# Tuning a nanobody against an enterococcal PTS EIIB protein

A glutamate near the end of a helix stands out at this site, where it meets a serine and two tyrosines of the starting nanobody. It belongs to the target, a PTS EIIB type-2 domain-containing protein from Enterococcus. All structures and effects described here come from computer modelling of the interface, not from measurement.

Target sequence: MKKVNILCVCGAGLGTSLMAKMKVDKLLKEVGLKANVEATDAGSVRGQKVDLIVTTEAISKALGEVAGSKMVTVKNFADNAEFRNSVLPILNEFMEAGE

Starting nanobody: QVQLQESGGGLVQAGGSLRLSCAASGRTSRIYQVGWFRQAPGKEREFVTAIVWRSGYTNYADSVKGRFTISRDNAKNTAYLQMNSLKPEDTAVYYCAGSTRVVYDDEPGFDYWGQGTQVTVSS

Folding the sequences together gives this model.
Amino acid sequence: MKKVNILCVCGAGLGTSLMAKMKVDKLLKEVGLKANVEATDAGSVRGQKVDLIVTTEAISKALGEVAGSKMVTVKNFADNAEFRNSVLPILNEFMEAGE
Amino acid sequence: QVQLQESGGGLVQAGGSLRLSCAASGRTSRIYQVGWFRQAPGKEREFVTAIVWRSGYTNYADSVKGRFTISRDNAKNTAYLQMNSLKPEDTAVYYCAGSTRVVYDDEPGFDYWGQGTQVTVSS
């Protein structure tokens, strides 16, 4: 089973993307999905080949389509329930596909 | 297709304990989460607890926290519900449920259901 690569891009600075990475890491442990998770800024996204980009609506619009990557937007990263509801469905898709 | 079979129900005195089992058979490799739900007479079925098969992560309804424990035995494809400090309010038919996804306590996300086992807690 190929390990999933996830990129978190959720703010102007790296600090907010690191918080998003921590939340993704926690959710991955709960569901039992093995993945590499990295935080980066929007300018670095196109140089990285990843399976999933977790980001904001604003950054998603600025990036547009990223070939080969799925994209999930979260409105309020501080709301753990909203974060889970936004991200969990795509994590389940990756688990089902790895079957 | 997955089959779930509950066992261990019965009559118990308030303050007592019971252990329910849920044996899974068939295509069990597709089960990512197992949970327990219950339905008391005249009430809607409600979530009790669930366990994520791969990670062992558990979640509980507030009404059972500290009294009930869910666990699993991967070798036997069996989940267990240890029920301690039982109350008359715990009287219900208990259903084992399985999901091909991680859905936590979301009942519609559970795809497979057992037939239920009766738990009756007397005063």
């Amino acid at each position: 089973m190929k390990k999933v690569n996830i990129l978190c891009v959720c703010g102007a600075g790296l600090g907010t993307s690191l918080m998003a990475k921590m939340k993704v890491d926690k959710l991955l442990k709960e569901v039992g999905l093995k993945a590499n998770v990295e935080a980066t800024d929007a300018g670095s996204v196109r140089g990285q080949k990843v399976d999933l980009i977790v980001t904001t609506e604003a950054i998603s619009k600025a990036l547009g389509e990223v070939a080969g990557s799925k994209m999930v937007t979260v409105k309020n990263f501080a709301d753990n329930a909203e974060f889970r509801n936004s991200v969990l469905p795509i994590l389940n898709e990756f688990m089902e596909a790895g079957e | 297709q997955v089959q779930l079979q509950e066992s261990g129900g019965g009559l118990v005195q308030a303050g007592g304990s019971l252990r329910l089992s849920c044996a899974a058979s068939g295509r069990t490799s597709r089960i990512y989460q197992v949970g327990w739900f219950r339905q008391a007479p005249g009430k809607e079925r409600e979530f009790v607890t669930a366990i994520v098969w791969r990670s062992g992560y558990t979640n509980y309804a507030d009404s059972v926290k500290g009294r009930f424990t869910i666990s699993r035995d991967n070798a036997k494809n069996t989940a267990y519900l240890q029920m301690n400090s039982l109350k008359p309010e715990d009287t219900a038919v208990y259903y084992c449920a399985g999901s091909t996804r991680v859905v936590y306590d979301d009942e519609p996300g559970f795809d497979y259901w057992g037939q239920g086992t009766q738990v009756t807690v007397s005063s």

Numbering runs sequentially along each chain, not by an antibody scheme. Substitutions are always in the nanobody, and each trial is compared with the parent, the best design so far.

## Trial 1: position 52

Val52 to Arg, in CDR2, ranks far lower. Valine rests against target Val31, whereas the variant has no reliable placement on the target. A long, charged side chain probably fits this nonpolar contact poorly.

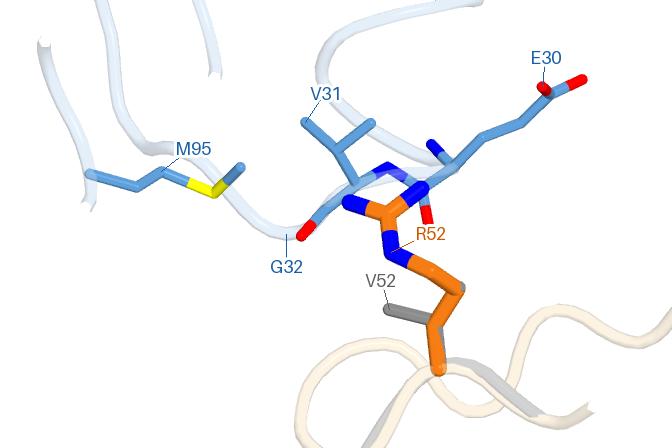
Val52 to Arg overlaid on the parent's pose near target Glu30 and Val31, with the old side chain gray, the new one orange and target residues blue. Dashes in these pictures mark polar contacts in a single prediction; some don't hold up in repeat predictions, and the text doesn't count them.

## Trial 2: position 52

Val52 to Ala brings a large predicted loss. Again the model cannot settle on a pose. Alanine is nonpolar but may be too short to reach target Val31, suggesting that size matters too.

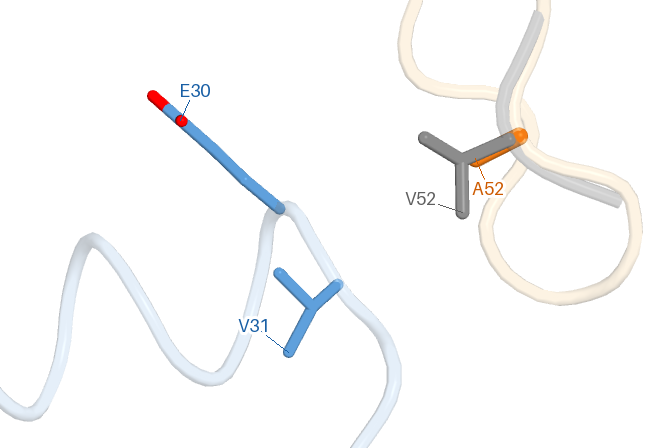
Val52 to Ala overlaid on the parent's pose, beside target Glu30 and Val31.

## Trial 3: position 32

Tyr32 to Ser, in CDR1, ranks higher. The tyrosine lay against target Met95 and Glu99, hydrogen bonding to the former's backbone and to the latter. Serine makes no lasting contact, and nanobody Val102 also leaves target Met95. These lost contacts do not explain the gain. Ser32 is carried forward.

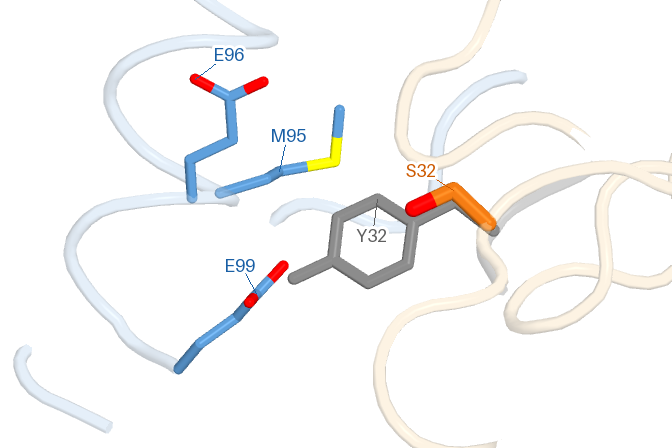
Tyr32 to Ser, with target Met95, Glu96 and Glu99.

## Trial 4: positions 57 and 104

Tyr57 to Gly in CDR2, with Tyr104 to Trp in CDR3, ranks much lower. In the parent, Tyr57 leans on target Glu30, while Tyr104 hydrogen bonds to that glutamate and lies against target Arg84 and Leu88. The variant's placement is uncertain. Either the missing ring at 57 or the larger one at 104 could be responsible.

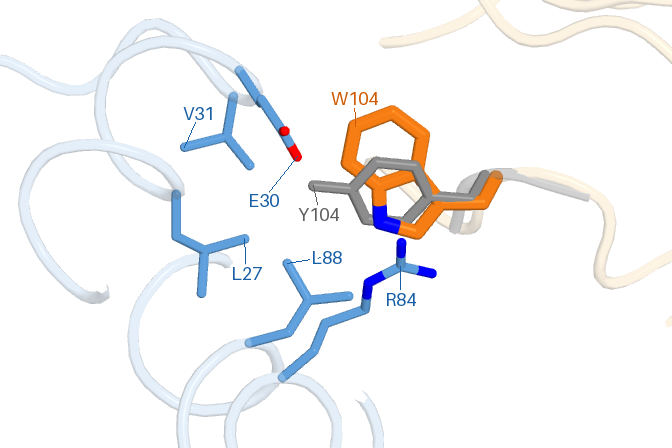
Tyr104 to Trp overlaid on the parent's pose, near target Glu30, Arg84 and Leu88.

## Trial 5: positions 32 and 104

Ser32 back to Tyr, with Tyr104 to Leu, gives a large predicted loss. No dependable pose emerges. The starting design had a defined interface with Tyr32, so suspicion falls on the leucine, which cannot hydrogen bond to target Glu30 through its side chain.

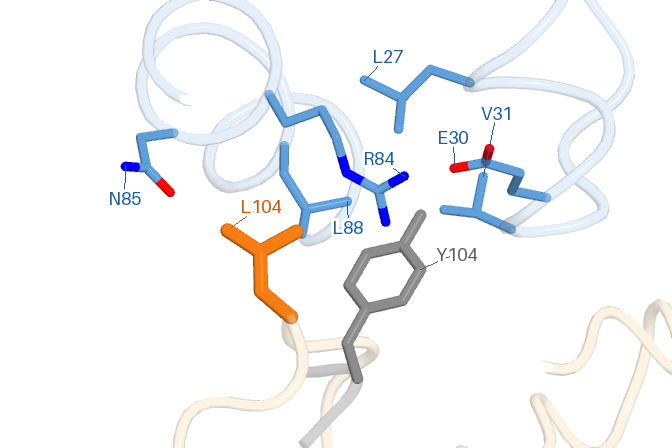
Tyr104 to Leu, with target Glu30, Arg84 and Leu88.

## Trial 6: positions 54 and 104

With Arg54 to Ile in CDR2 and Tyr104 to His, the design ranks far lower. In this parent, Arg54 touches target Gly32 and hydrogen bonds to its backbone. Isoleucine has no side-chain donor, and histidine may fall short of target Glu30. The pose is unresolved, and the two effects cannot be separated.

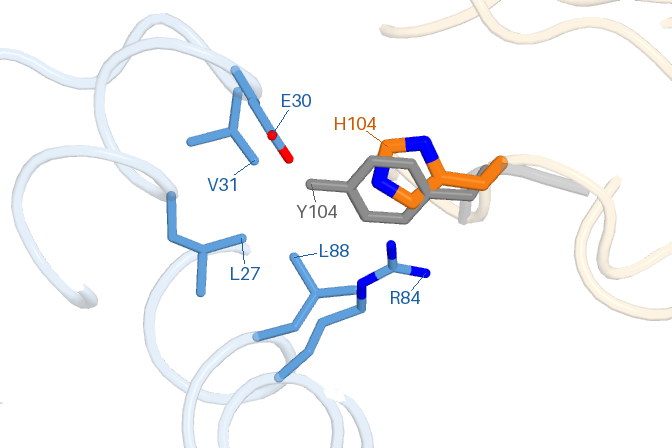
Tyr104 to His overlaid on the parent's pose, near target Glu30, Arg84 and Leu88.

## Trial 7: positions 54 and 55

Arg54 to Lys and Ser55 to Lys, both in CDR2, produce a steep predicted loss. The original residues hydrogen bond to the backbone of target Gly32 and Glu30, respectively; the variant finds no convincing pose. These bonds plausibly depend on side-chain shape, which positive charge alone cannot supply.

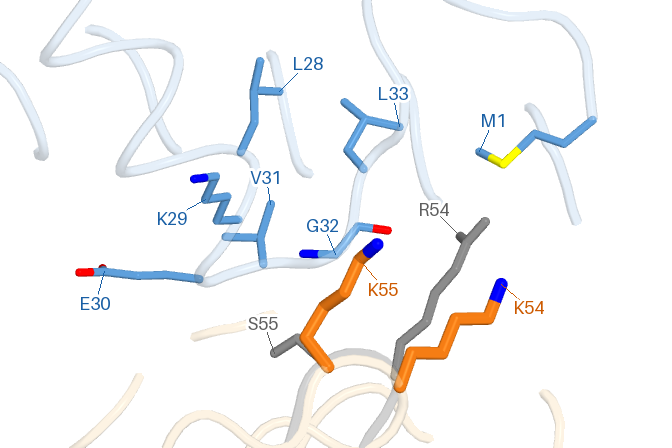
Arg54 to Lys and Ser55 to Lys overlaid on the parent's pose, near target Glu30, Val31 and Gly32.

## Trial 8: position 108

Pro108 to Glu, in CDR3, leaves the ranking essentially unchanged. Neither residue keeps contact with the target, consistent with a position outside the interface. The parent retains proline.

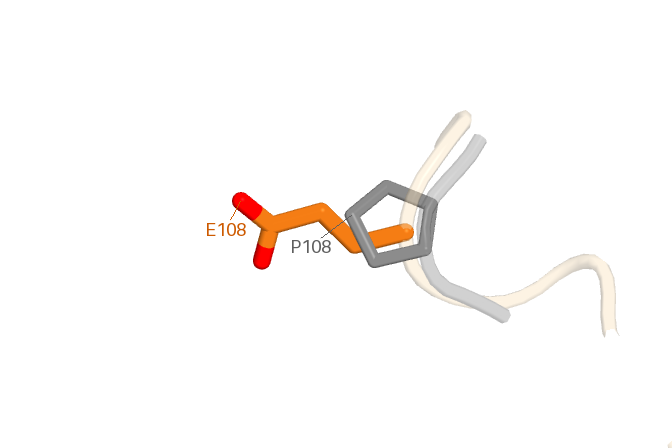
Pro108 to Glu, with no target residue near enough to draw.

## Trial 9: positions 53 and 57

Trp53 to Val and Tyr57 to Phe, both in CDR2, yield a predicted gain. Position 53 has no steady contact before or after, and phenylalanine still rests on target Glu30, so the hydroxyl seems dispensable. Arg54 now reaches target Met95, and Tyr104 reaches target Leu27. The loops may sit more snugly, though neither substitution can be credited alone. Both join the parent.

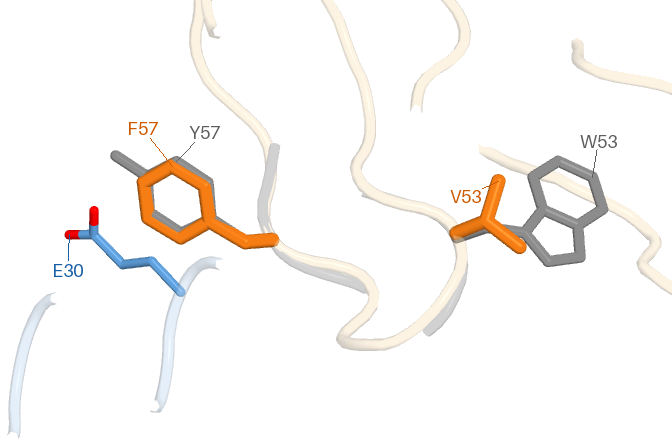
Trp53 to Val and Tyr57 to Phe, with target Glu30.

## Trial 10: positions 55 and 102

Ser55 to His, paired with Val102 to Met in CDR3, ranks far lower. The parent's Val102 touches target Val31, and its backbone hydrogen bonds to target Asn92. The variant cannot be placed reliably. Either larger side chain might crowd a close approach to the target.

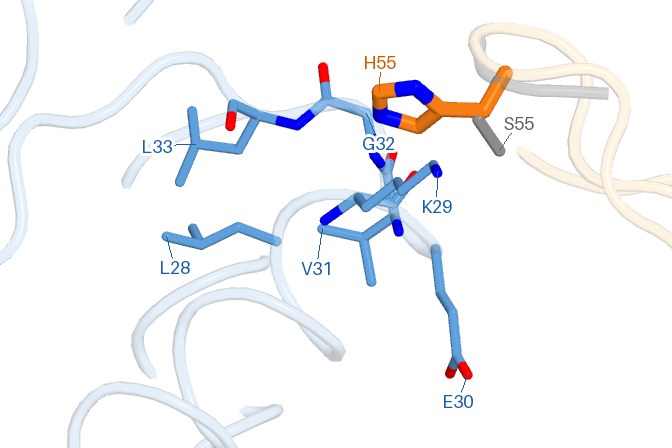
Ser55 to His overlaid on the parent's pose, near target Lys29, Glu30 and Gly32.

## Trial 11: position 55

Ser55 to Gly causes a large predicted loss. Serine's hydrogen bond to the target Glu30 backbone disappears, and glycine only grazes target Lys29 through Gly32. Smallness is apparently not enough: the hydroxyl probably matters, and glycine may also loosen the loop.

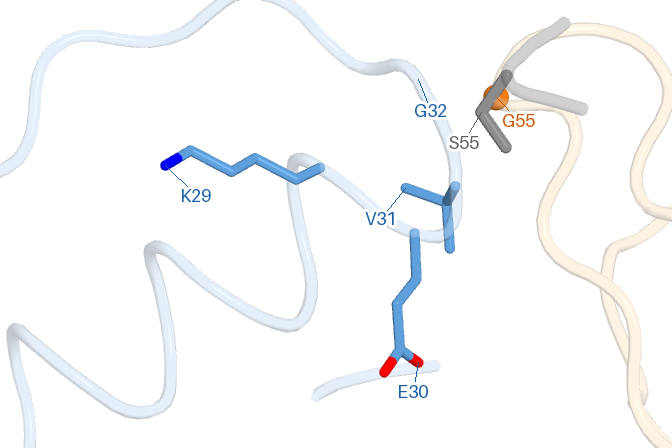
Ser55 to Gly, beside target Lys29 through Gly32.

## Trial 12: positions 52 and 111

Val52 to Ile, with Asp111 to Lys in CDR3, ranks higher. Isoleucine keeps the contact with target Val31, and its extra carbon may fill the space better. Position 111 stays clear of the target, but its charge reversal could act indirectly, so the credit is unresolved. Both are carried forward.

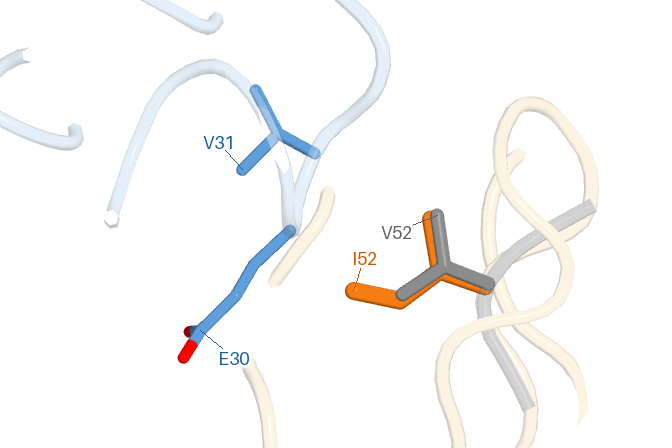
Val52 to Ile, beside target Glu30 and Val31.

## Trial 13: positions 55 and 101

For Ser55 to Thr with Arg101 to Tyr in CDR3, the predicted loss is large. Threonine keeps the backbone hydrogen bond and presses on target Glu30 and Val31, while Ile52 loses its contact with that valine. Tyr101 still touches target Asn92 but trades arginine's salt bridge to target Glu96 for a hydrogen bond. Crowding or the missing charge could explain the result, which comes despite a new salt bridge from nanobody Asp105 to target Arg84.

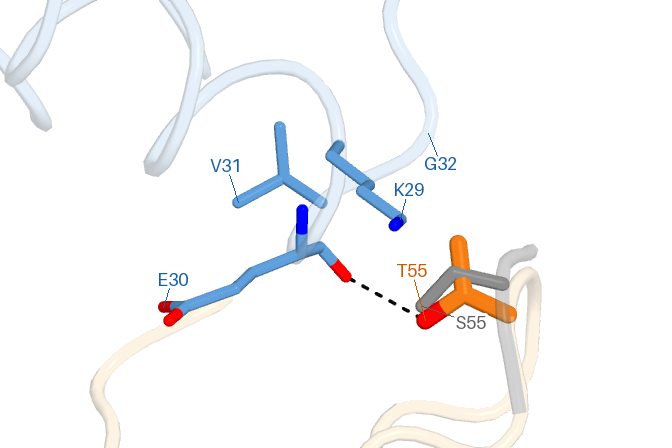
Ser55 to Thr, beside target Lys29 through Gly32.

## Trial 14: positions 54 and 101

Arg54 to Lys with Arg101 to Thr ranks much lower. Lysine merely brushes target Val31 and Gly32, losing the backbone hydrogen bond and the contact with target Met95. Threonine retains target Asn92 but no longer reaches target Glu96. Both arginines look useful, although this pairing cannot apportion the loss.

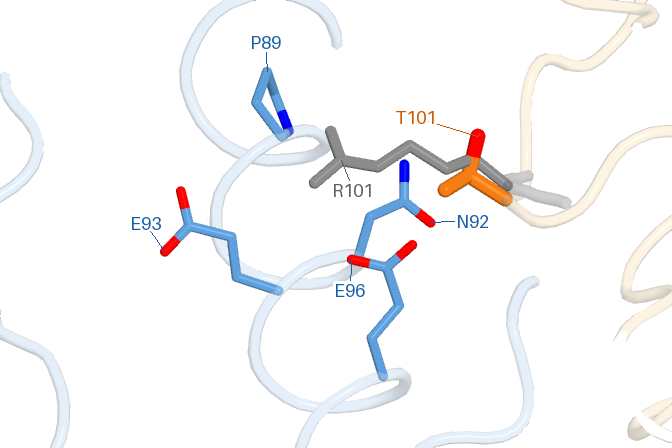
Arg101 to Thr, near target Asn92, Glu93 and Glu96.

## Trial 15: position 55

Ser55 to Tyr ranks far below the parent. No trustworthy pose remains. Tyrosine has a hydroxyl, but on a bulky ring that probably cannot fit where serine meets the target Glu30 backbone.

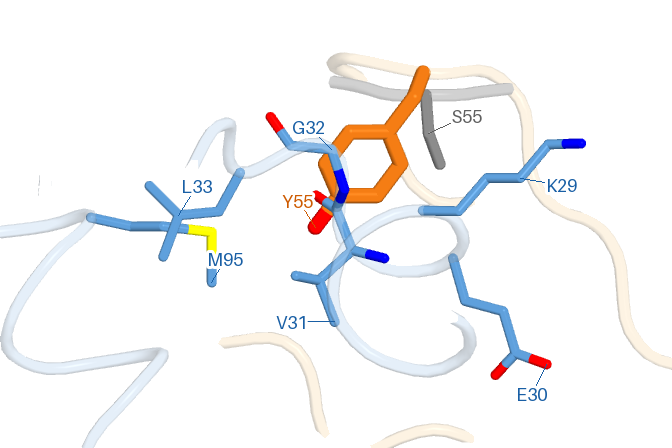
Ser55 to Tyr overlaid on the parent's pose, near target Glu30, Val31 and Gly32.

## Trial 16: positions 52 and 104

Ile52 back to Val, with Tyr104 to Gly, is a predicted loss. Valine now only skims target Glu30 and Val31. Glycine gives up the hydrogen bond to target Glu30 and the packing against target Leu27, Arg84 and Leu88. Val102 leaves target Leu88 and touches target Glu30, and Arg101 no longer packs against target Glu96. Both substitutions thin the interface, so either may contribute.

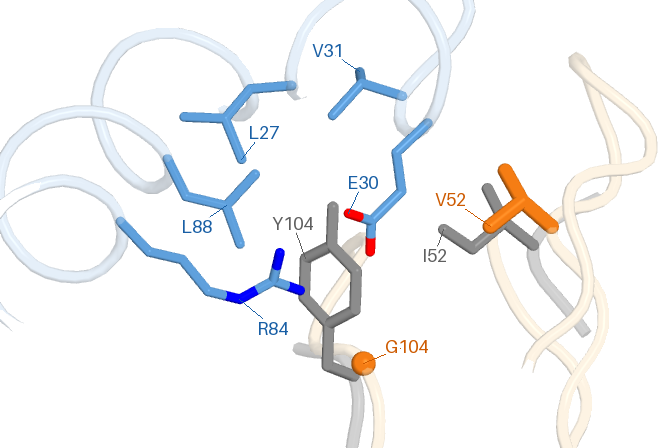
Ile52 to Val and Tyr104 to Gly, with target Leu27, Glu30, Val31, Arg84 and Leu88.

## Trial 17: position 57

Phe57 to Gln ranks far lower. Glutamine still touches target Glu30, but Val102 loses target Leu88. Nanobody Arg30 gains a salt bridge to target Glu99, and nanobody Thr100 a hydrogen bond to target Glu96. The contacts do not clearly explain so large a loss; perhaps a flat ring steadies the pose better than a flexible amide.

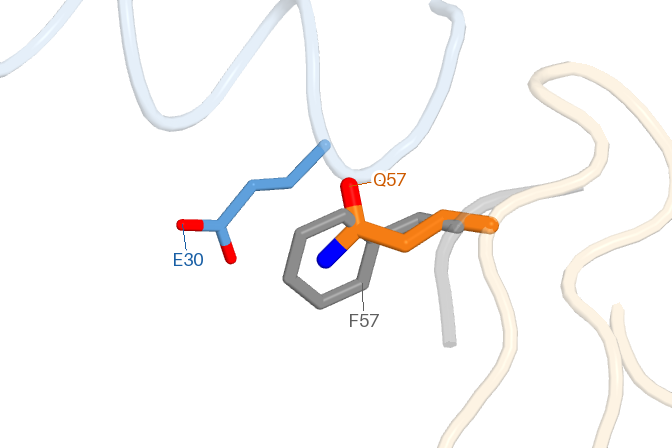
Phe57 to Gln, beside target Glu30.

## The resulting design

The best design comes from trial 12 and carries Ser32, Ile52, Val53, Phe57 and Lys111. It ranks far higher than the start, and its interface is predicted with confidence.

Final nanobody: QVQLQESGGGLVQAGGSLRLSCAASGRTSRISQVGWFRQAPGKEREFVTAIIVRSGFTNYADSVKGRFTISRDNAKNTAYLQMNSLKPEDTAVYYCAGSTRVVYDDEPGFKYWGQGTQVTVSS

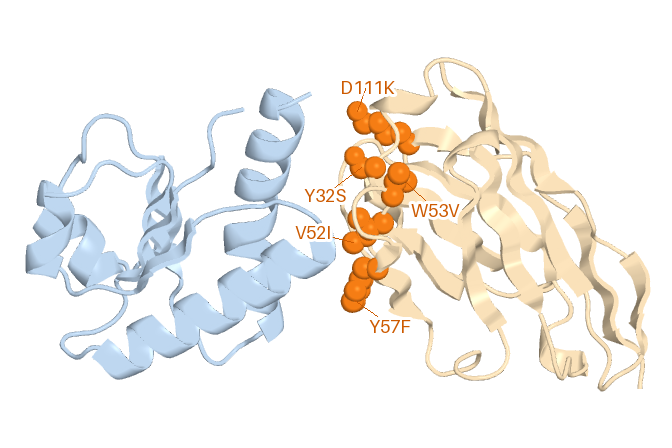
The final complex, with the target pale blue, the nanobody pale orange and side chains that differ from the start as orange spheres.

## What this target wants

The predictions favor a binder that surrounds target Glu30 with an aromatic ring at 57, a serine at 55 bonding to its backbone, and a tyrosine at 104 that hydrogen bonds to it while covering target Leu27, Arg84 and Leu88. Target Val31 suits branched, nonpolar side chains, here Ile52 and Val102, whose backbone also bonds to target Asn92. Arginines complete the site, with Arg54 at the target Gly32 backbone and Arg101 pairing with target Glu96. The support for positions 54, 101, 102 and 104 comes from combined substitutions and is less direct.

The predictions argue against a charged or tiny residue at 52, glycine or bulk at 55, and glutamine in place of the ring at 57. They also caution against simply adding contacts, since serine at 32 outranks a tyrosine that touches the target, and new salt bridges appear in designs that rank far lower.